Mutating an antibody Fv against a GIY-YIG domain-containing protein

Target sequence: MAFTYMLRCADGTFYTGWTVDINMRLAAHNAGKAARYTRCRLPVELVYYEEFPEQNAARKREAAIKKMSRRQKERLVKSDYEL

Starting Fv: VH: QVQLVQSGAEVKKPGASVKVSCKASGYTFTKHMIHWVRQAPGQGLEWMGWIYPGMGATNYAQKVQGRVTMTADTSTSTAYMDLRSLRSDDTAVYYCARLGSLGSLDVWGQGTTVTVSS VL: DIVMTQTPLSLSVTPGQPASISCKSSQSLLSDAGITMLYWYLQKPGQPPQLLIYEASNRASGVPDRFSGSGSGTDFTLKISRVEAEDVGIYYCMQVLEEPLTFGQGTKVEIK

Folding the sequences together gives this model.
């Protein structure tokens, strides 16, 4: 079980990552114990995720999302508007 | 109306400690990082670290690691910077600054002068 | 650490004349989000720094339009189209791409 996720940072930019535990990873970001990018931009908020049976699938999706434009990423966030 | 108001000037001897306060008003204190930046007389700006009051998380510049503790009191919306084992080259104006929604240090305290002399 | 280098370190300007300040970073300040993480501050005498320009080229609220920022990658410029007496102070560029946050050495702007 693995996840690809997006965070909205304090400056409004998006960060894309993957993890096996979303709750632990979000807490690590907001504790300043995760990525160097997000440590300059706290707090961060979970705005999108996708679940995969295996880590390789989540990593491939992370790479794909990182190549998206801002507008494409905004469309992913809107597609999960229940958040 | 967003404001950061700092405690008054301090004169200290080498080896002592100083604790500077930074009281926030006009915004939700737990939703913004507070960064600390100092400026030695006639010198440029030097980043010291940050605290995120929402979780109490901190990170410190390597130059002051081991000598600094940053804390926050959410009940009073006040951040603190405690610098220990003071040396003469710690003489500086110490600023607190808020990380704003534009990703910048957008609101600064008025500064606290700390003078370390024997 | 990202090194920020400003030139000149001092600038003496006749009132009403333009001024230009250069800031160079030791590596690109373009984030993966496509935003350049460079900021300009003015520190007037006896005051804390105040934000002038965010994300390389955008003026902060209340900043006069005589201030403009430009540049990308590693080379950035702050321009003042007509320097006024109130513009006296030390100008700093700062990067927020990664820790540690780093500043240029400062450029002191004075009136002749």
């Amino acid at each position: 079980m693995a996840f690809t996720y997006m965070l909205r940072c304090a400056d409004g930019t998006f960060y894309t990552g993957w993890t096996v535990d979303i709750n632990m990873r979000l807490a690590a970001h907001n504790a300043g114990k995760a990525a160097r990018y997000t440590r300059c931009r706290l707090p961060v908020e979970l705005v999108y995720y996708e679940e995969f049976p295996e880590q390789n699938a989540a990593r491939k999706r992370e790479a794909a999302i990182k190549k998206m434009s801002r507008r494409q990423k905004e469309r992913l966030v809107k597609s999960d508007y229940e958040l | 109306q967003v404001q950061l108001v700092q405690s008054g000037a301090e004169v200290k001897k080498p080896g002592a400690s100083v604790k500077v306060s930074c009281k926030a008003s006009g915004y939700t204190f737990t939703k913004h990082m507070i960064h600390w930046v100092r400026q030695a007389p006639g010198q440029g700006l030097e980043w010291m670290g940050w605290i995120y009051p929402g979780m109490g998380a901190t990170n410190y510049a390597q130059k002051v690691q081991g000598r600094v503790t940053m804390t926050a009191d959410t009940s009073t919306s006040t951040a603190y910077m405690d610098l220990r084992s003071l040396r003469s080259d710690d003489t500086a104006v110490y600023y607190c600054a808020r990380l704003g929604s534009l990703g910048s240090l957008d609101v600064w305290g008025q500064g606290t002068t700390v003078t370390v002399s024997s | 650490d990202i090194v920020m280098t400003q030139t000149p370190l001092s600038l003496s300007v006749t009132p009403g004349q333009p001024a230009s300040i250069s800031c160079k970073s030791s590596q690109s300040l373009l984030s993966d989000a496509g935003i350049t993480m460079l900021y300009w501050y003015l520190q007037k005498p006896g005051q804390p720094p105040q934000l002038l320009i965010y994300e390389a080229s955008n003026r902060a609220s209340g900043v006069p339009d005589r201030f403009s920022g430009s540049g990308s990658g590693t080379d950035f410029t702050l321009k003042i189209s007509r320097v006024e007496a109130e513009d006296v102070g030390i100008y700093y560029c700062m990067q927020v791409l990664e820790e540690p946050l780093t500043f240029g050495q400062g450029t002191k702007v004075e009136i002749k």

The site centres on target R36, Y37, R39 and C40, which are helical, and the loop residues R41, L42 and P43. Light E98 and E99 form salt bridges with target R36 and R39, while the heavy chain covers target N30 to G32 and R41 to P43. CDR-L1 lies against target Y37 and the strand residue T13.

All structures and binding effects here are predictions, and nothing has been measured. Binder residues are labelled heavy or light and numbered sequentially along each chain, not by an antibody scheme. Each round mutates the current lead, the best design so far, beginning with the starting Fv.

1. Heavy S101->V replaces a CDR-H3 serine that grazes target A10 and D11. The calculation strongly disfavors it. No reliable pose emerges, perhaps because a branched, nonpolar group suits this partly polar loop poorly.

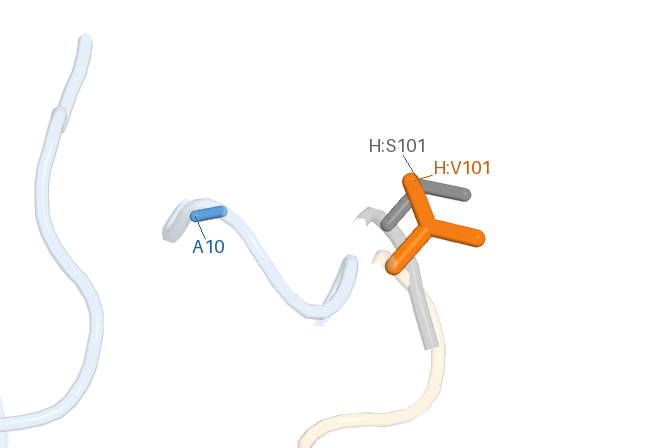
Heavy S101->V near target A10, with the old side chain gray, the new one orange and the target blue. In every panel, a dashed line is a polar contact in that particular model; the description keeps to bonds found in a majority of the models.

2. Heavy G100->V adds a side chain in CDR-H3, where glycine just reaches target A10. This mutation is strongly disfavored, and the binder cannot be placed with confidence. The loop may need glycine's small size or backbone freedom.

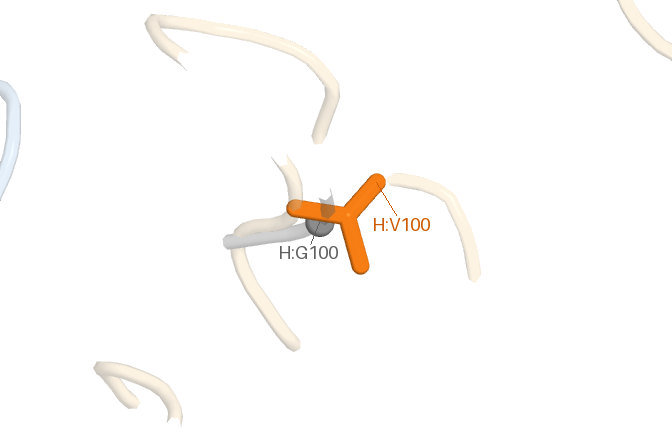
Heavy G100->V laid onto the earlier pose, with no target residue close enough to draw.

3. Heavy M33->L alters a CDR-H1 residue resting on target L42. Leucine is strongly disfavored by the calculation. It gives no dependable pose, suggesting that hydrophobicity is not enough and side-chain shape matters here.

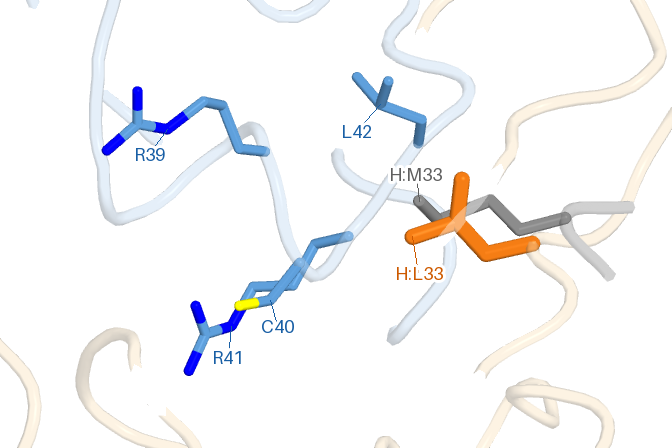
Heavy M33->L with target R39, C40, R41 and L42.

4. Heavy Y52->V removes a CDR-H2 ring that lies against target L42 and P43. The change is disfavored. The pose becomes uncertain, plausibly because valine is too short to cover this nonpolar patch.

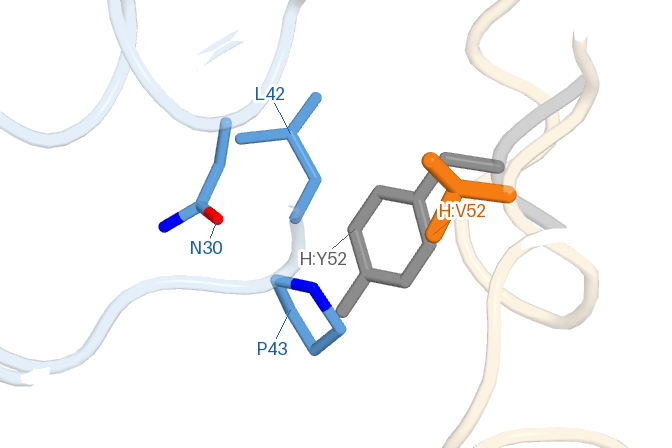
Heavy Y52->V with target N30, L42 and P43.

5. Heavy K31->L takes the charge from a CDR-H1 position that only brushes target P43. The calculation strongly disfavors it and settles on no reliable pose. So slight a contact does not explain the loss.

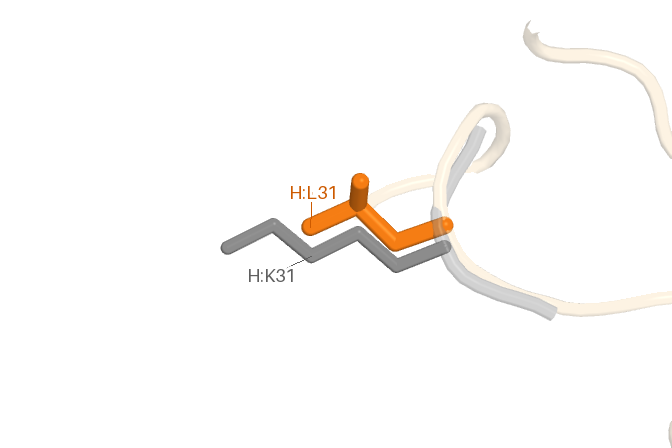
Heavy K31->L laid onto the earlier pose, with no target residue close enough to draw.

6. Heavy N59->D puts an acid where asparagine has marginal contact with target R39. The calculation is indifferent, and the mutation is not kept. Aspartate forms a salt bridge with that arginine, but the cost of stripping water from the charges may cancel the gain.

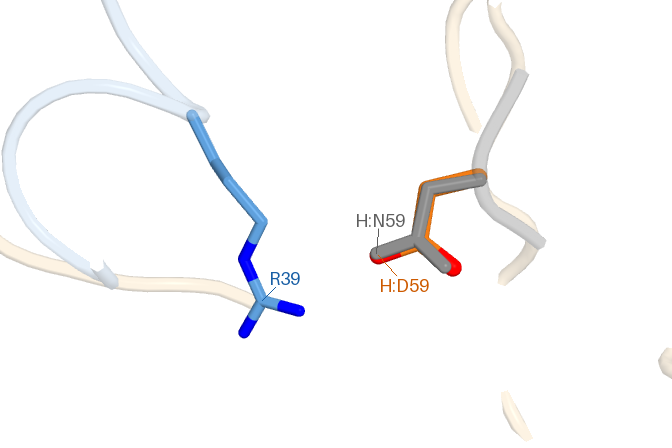
Heavy N59->D with target R39.

7. Heavy M33->Y swaps the methionine on target L42 for an aromatic residue. It is neither favored nor disfavored, so methionine stays. In a shifted pose, tyrosine contacts target A10 and hydrogen-bonds to the target L42 backbone. CDR-H3 gains contacts with target D11, and light D32 with target K66, but heavy W50 and Y52 lose packing. These changes appear to balance, a compensation not seen with leucine.

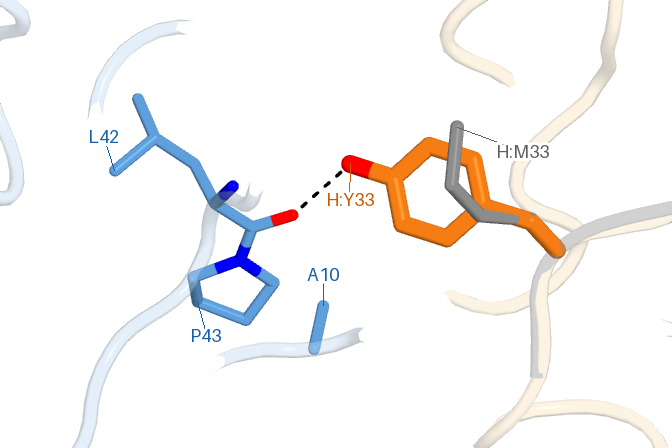
Heavy M33->Y with target A10, L42 and P43, the old binder laid onto the new pose.

8. Light L97->I changes a CDR-L3 residue whose backbone hydrogen-bonds to target R41. Isoleucine is disfavored. The bond survives and packing on target Y37 is added, so the contacts do not account for the result. Branching next to the backbone might strain the loop.

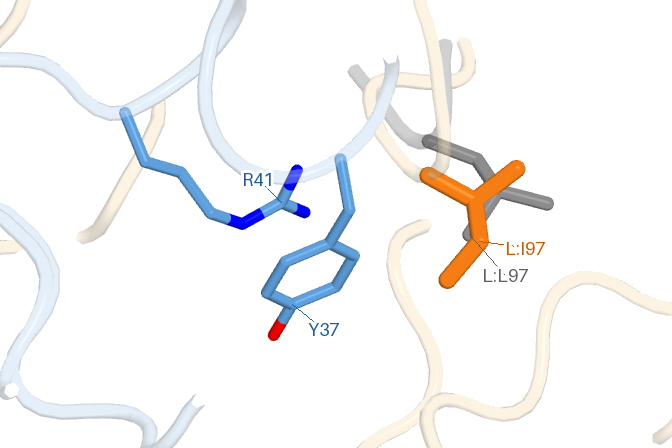
Light L97->I with target Y37 and R41.

9. Heavy A57->V enlarges a CDR-H2 residue that sits against target A31. The calculation disfavors the larger residue. Valine touches the same alanine and gains no partner, so the space probably suits a single methyl group better.

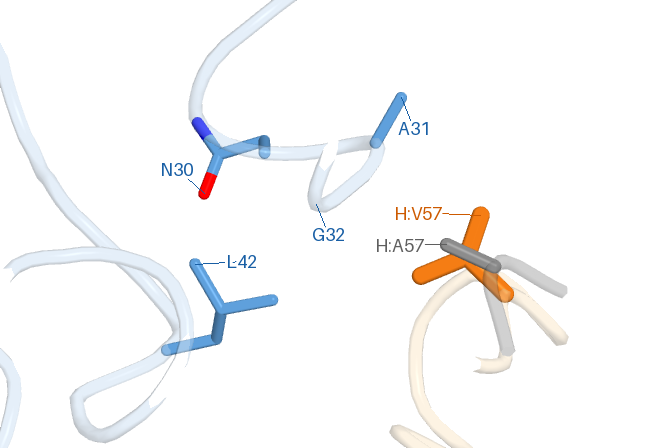
Heavy A57->V with target N30, A31, G32 and L42.

10. Light L101->Y introduces a ring in CDR-L3, where leucine meets target C40. It is strongly disfavored, with no trustworthy pose. Tyrosine is likely too bulky for this central position.

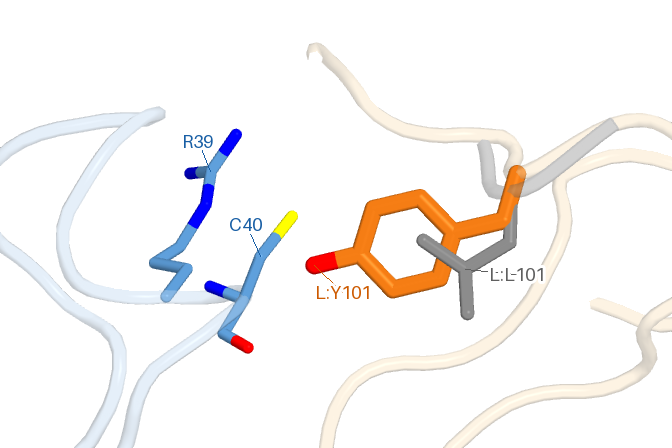
Light L101->Y laid onto the earlier pose, with target R39 and C40.

11. Light A33->D places an acid in CDR-L1, where alanine contacts target T13. The calculation strongly favors it, and this variant becomes the current lead. Aspartate keeps that contact, hydrogen-bonds to the target F14 backbone and forms salt bridges with target R70 and K73. Some packing rearranges elsewhere, but the likely source of the gain is one carboxylate pairing with a backbone amide and two positive charges.

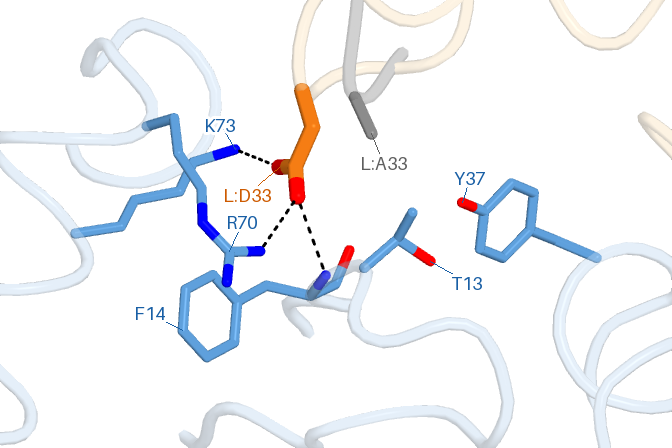
Light A33->D with target T13, F14, Y37, R70 and K73.

12. Heavy M55->T shortens a CDR-H2 side chain lying on target N30. The calculation shows no clear preference, and the current lead stands. Threonine hardly reaches that asparagine, while contacts appear elsewhere, including a hydrogen bond from heavy W50 to the target R39 backbone. Methionine's packing may be worth little, or these gains may offset its loss.

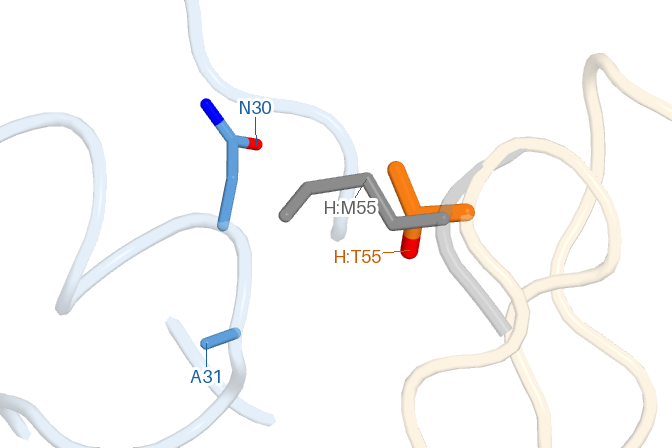
Heavy M55->T with target N30 and A31.

13. Light I35->N puts a polar group at a CDR-L1 position that skims target T13. This mutation is disfavored. Asparagine packs against that threonine and light D32 pairs with target K66, but light D33 loses its bonds to target F14 and R70. Disturbing that network probably costs more than the new contacts return.

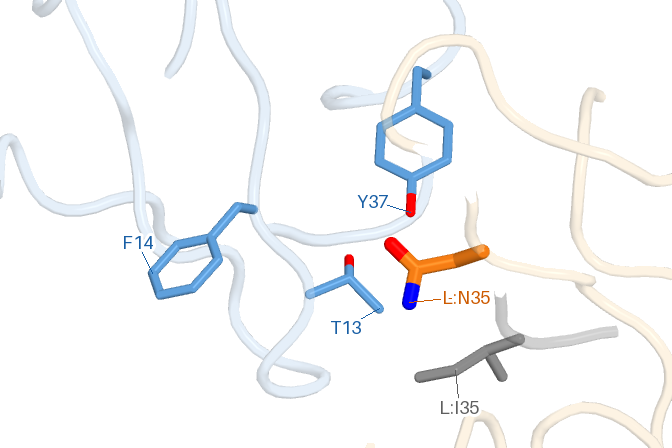
Light I35->N with target T13, F14 and Y37.

14. Light D33->L replaces the aspartate that engages target T13, F14, R70 and K73. Leucine is strongly disfavored, and no reliable pose remains. Both alanine and leucine fall far behind aspartate, which points to charge and hydrogen bonding rather than bulk.

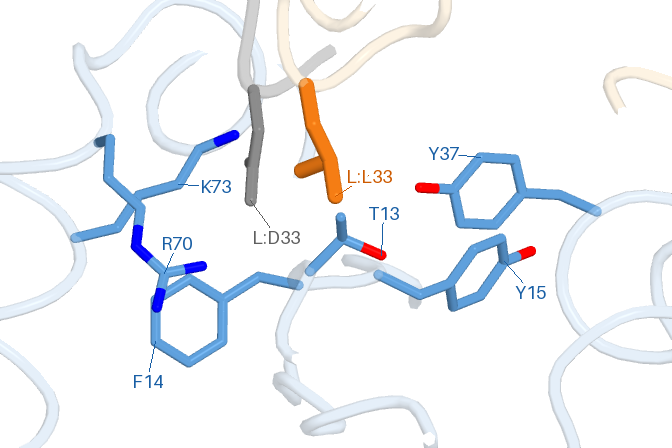
Light D33->L laid onto the earlier pose, with target T13, F14, R70 and K73 among the residues drawn.

15. Heavy M55->N exchanges the methionine on target N30 for an amide. It is favored by the calculation and joins light D33 in the current lead. Asparagine hydrogen-bonds to the target N30 backbone. Its amide apparently has the reach and geometry that the shorter threonine lacks.

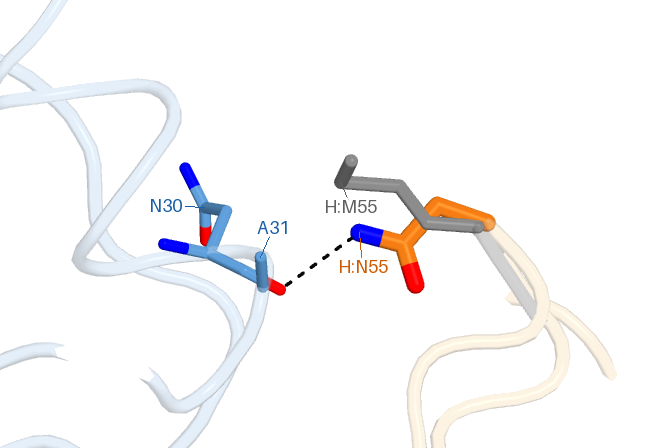
Heavy M55->N with target N30 and A31.

16. Heavy W50->L removes the CDR-H2 ring spanning target G32 and L42. The calculation disfavors the swap. Leucine contacts target C40 instead, and light V96 loses its packing there. New contacts from heavy Y52 and N59 seem not to make up for tryptophan's broad surface.

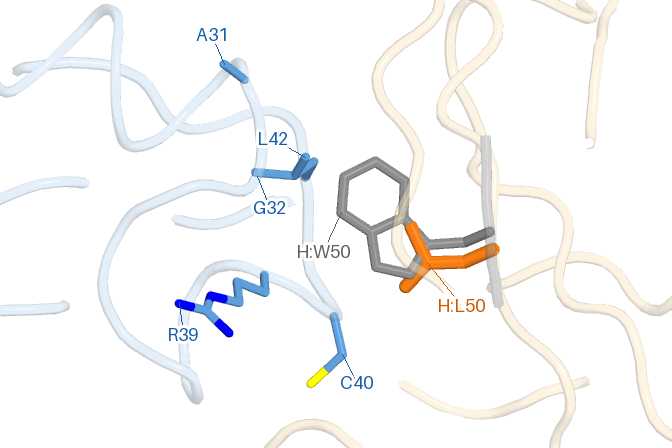
Heavy W50->L with target A31, G32, R39, C40 and L42.

17. Light D32->Y replaces a CDR-L1 acid in faint contact with target K66, M68 and K73. The result is essentially unchanged, and aspartate is retained. Tyrosine lies against target K66, and its backbone hydrogen-bonds to target K73. This may only offset the loss of a negative charge near two lysines.

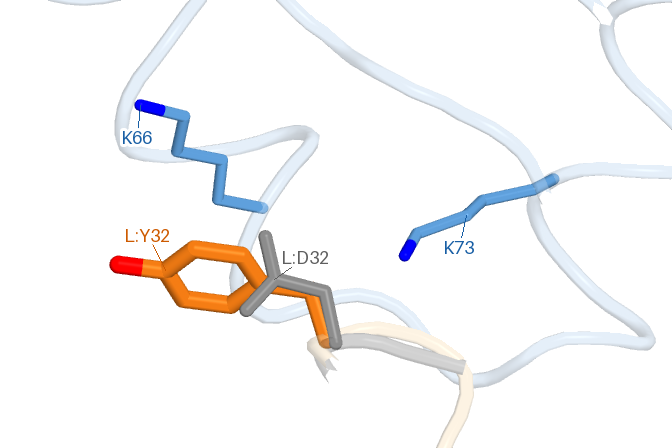
Light D32->Y with target K66 and K73.

The best design overall carries light A33->D and heavy M55->N. The calculation strongly favors it over the start, and its interface is predicted with confidence.

Final Fv: VH: QVQLVQSGAEVKKPGASVKVSCKASGYTFTKHMIHWVRQAPGQGLEWMGWIYPGNGATNYAQKVQGRVTMTADTSTSTAYMDLRSLRSDDTAVYYCARLGSLGSLDVWGQGTTVTVSS VL: DIVMTQTPLSLSVTPGQPASISCKSSQSLLSDDGITMLYWYLQKPGQPPQLLIYEASNRASGVPDRFSGSGSGTDFTLKISRVEAEDVGIYYCMQVLEEPLTFGQGTKVEIK

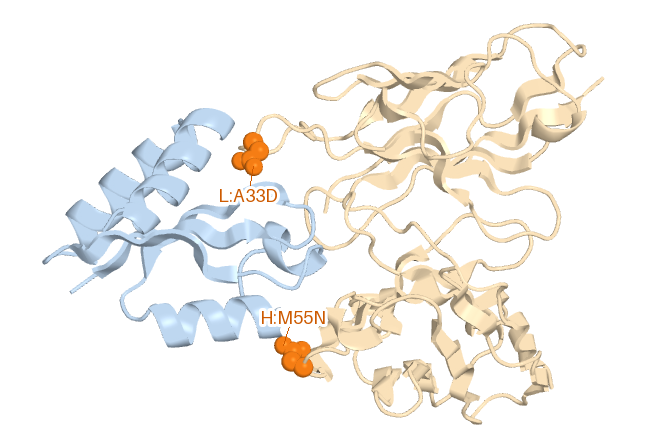
The final complex, with the target pale blue, the binder pale orange, and light D33 and heavy N55 as orange spheres.

Against this target, the predictions favor well-placed acids around closely fitted nonpolar packing. Aspartate at light 33 matters most among the gains, reaching target R70, K73 and the F14 backbone. Light E98 and E99 pair with target R36 and R39, though neither is tested by mutation, and the backbones of light V96 and L97 hold target R41. At heavy 55, the preferred side chain is an amide that reaches the target N30 backbone.

For packing, the predictions favor aromatics at heavy 50 and 52 over target G32, L42 and P43, along with leucine at light 97 and 101 and a small alanine at heavy 57. Heavy 33 suits methionine, or tyrosine with a shifted pose, but not leucine.

The changes to avoid are valine at heavy 100 or 101, leucine in place of heavy K31, tyrosine at light 101, and mutations that disrupt the bonds of light D33. An added contact is not enough by itself: the salt bridge at heavy 59 and the packing at light 32 leave predicted binding about where it was.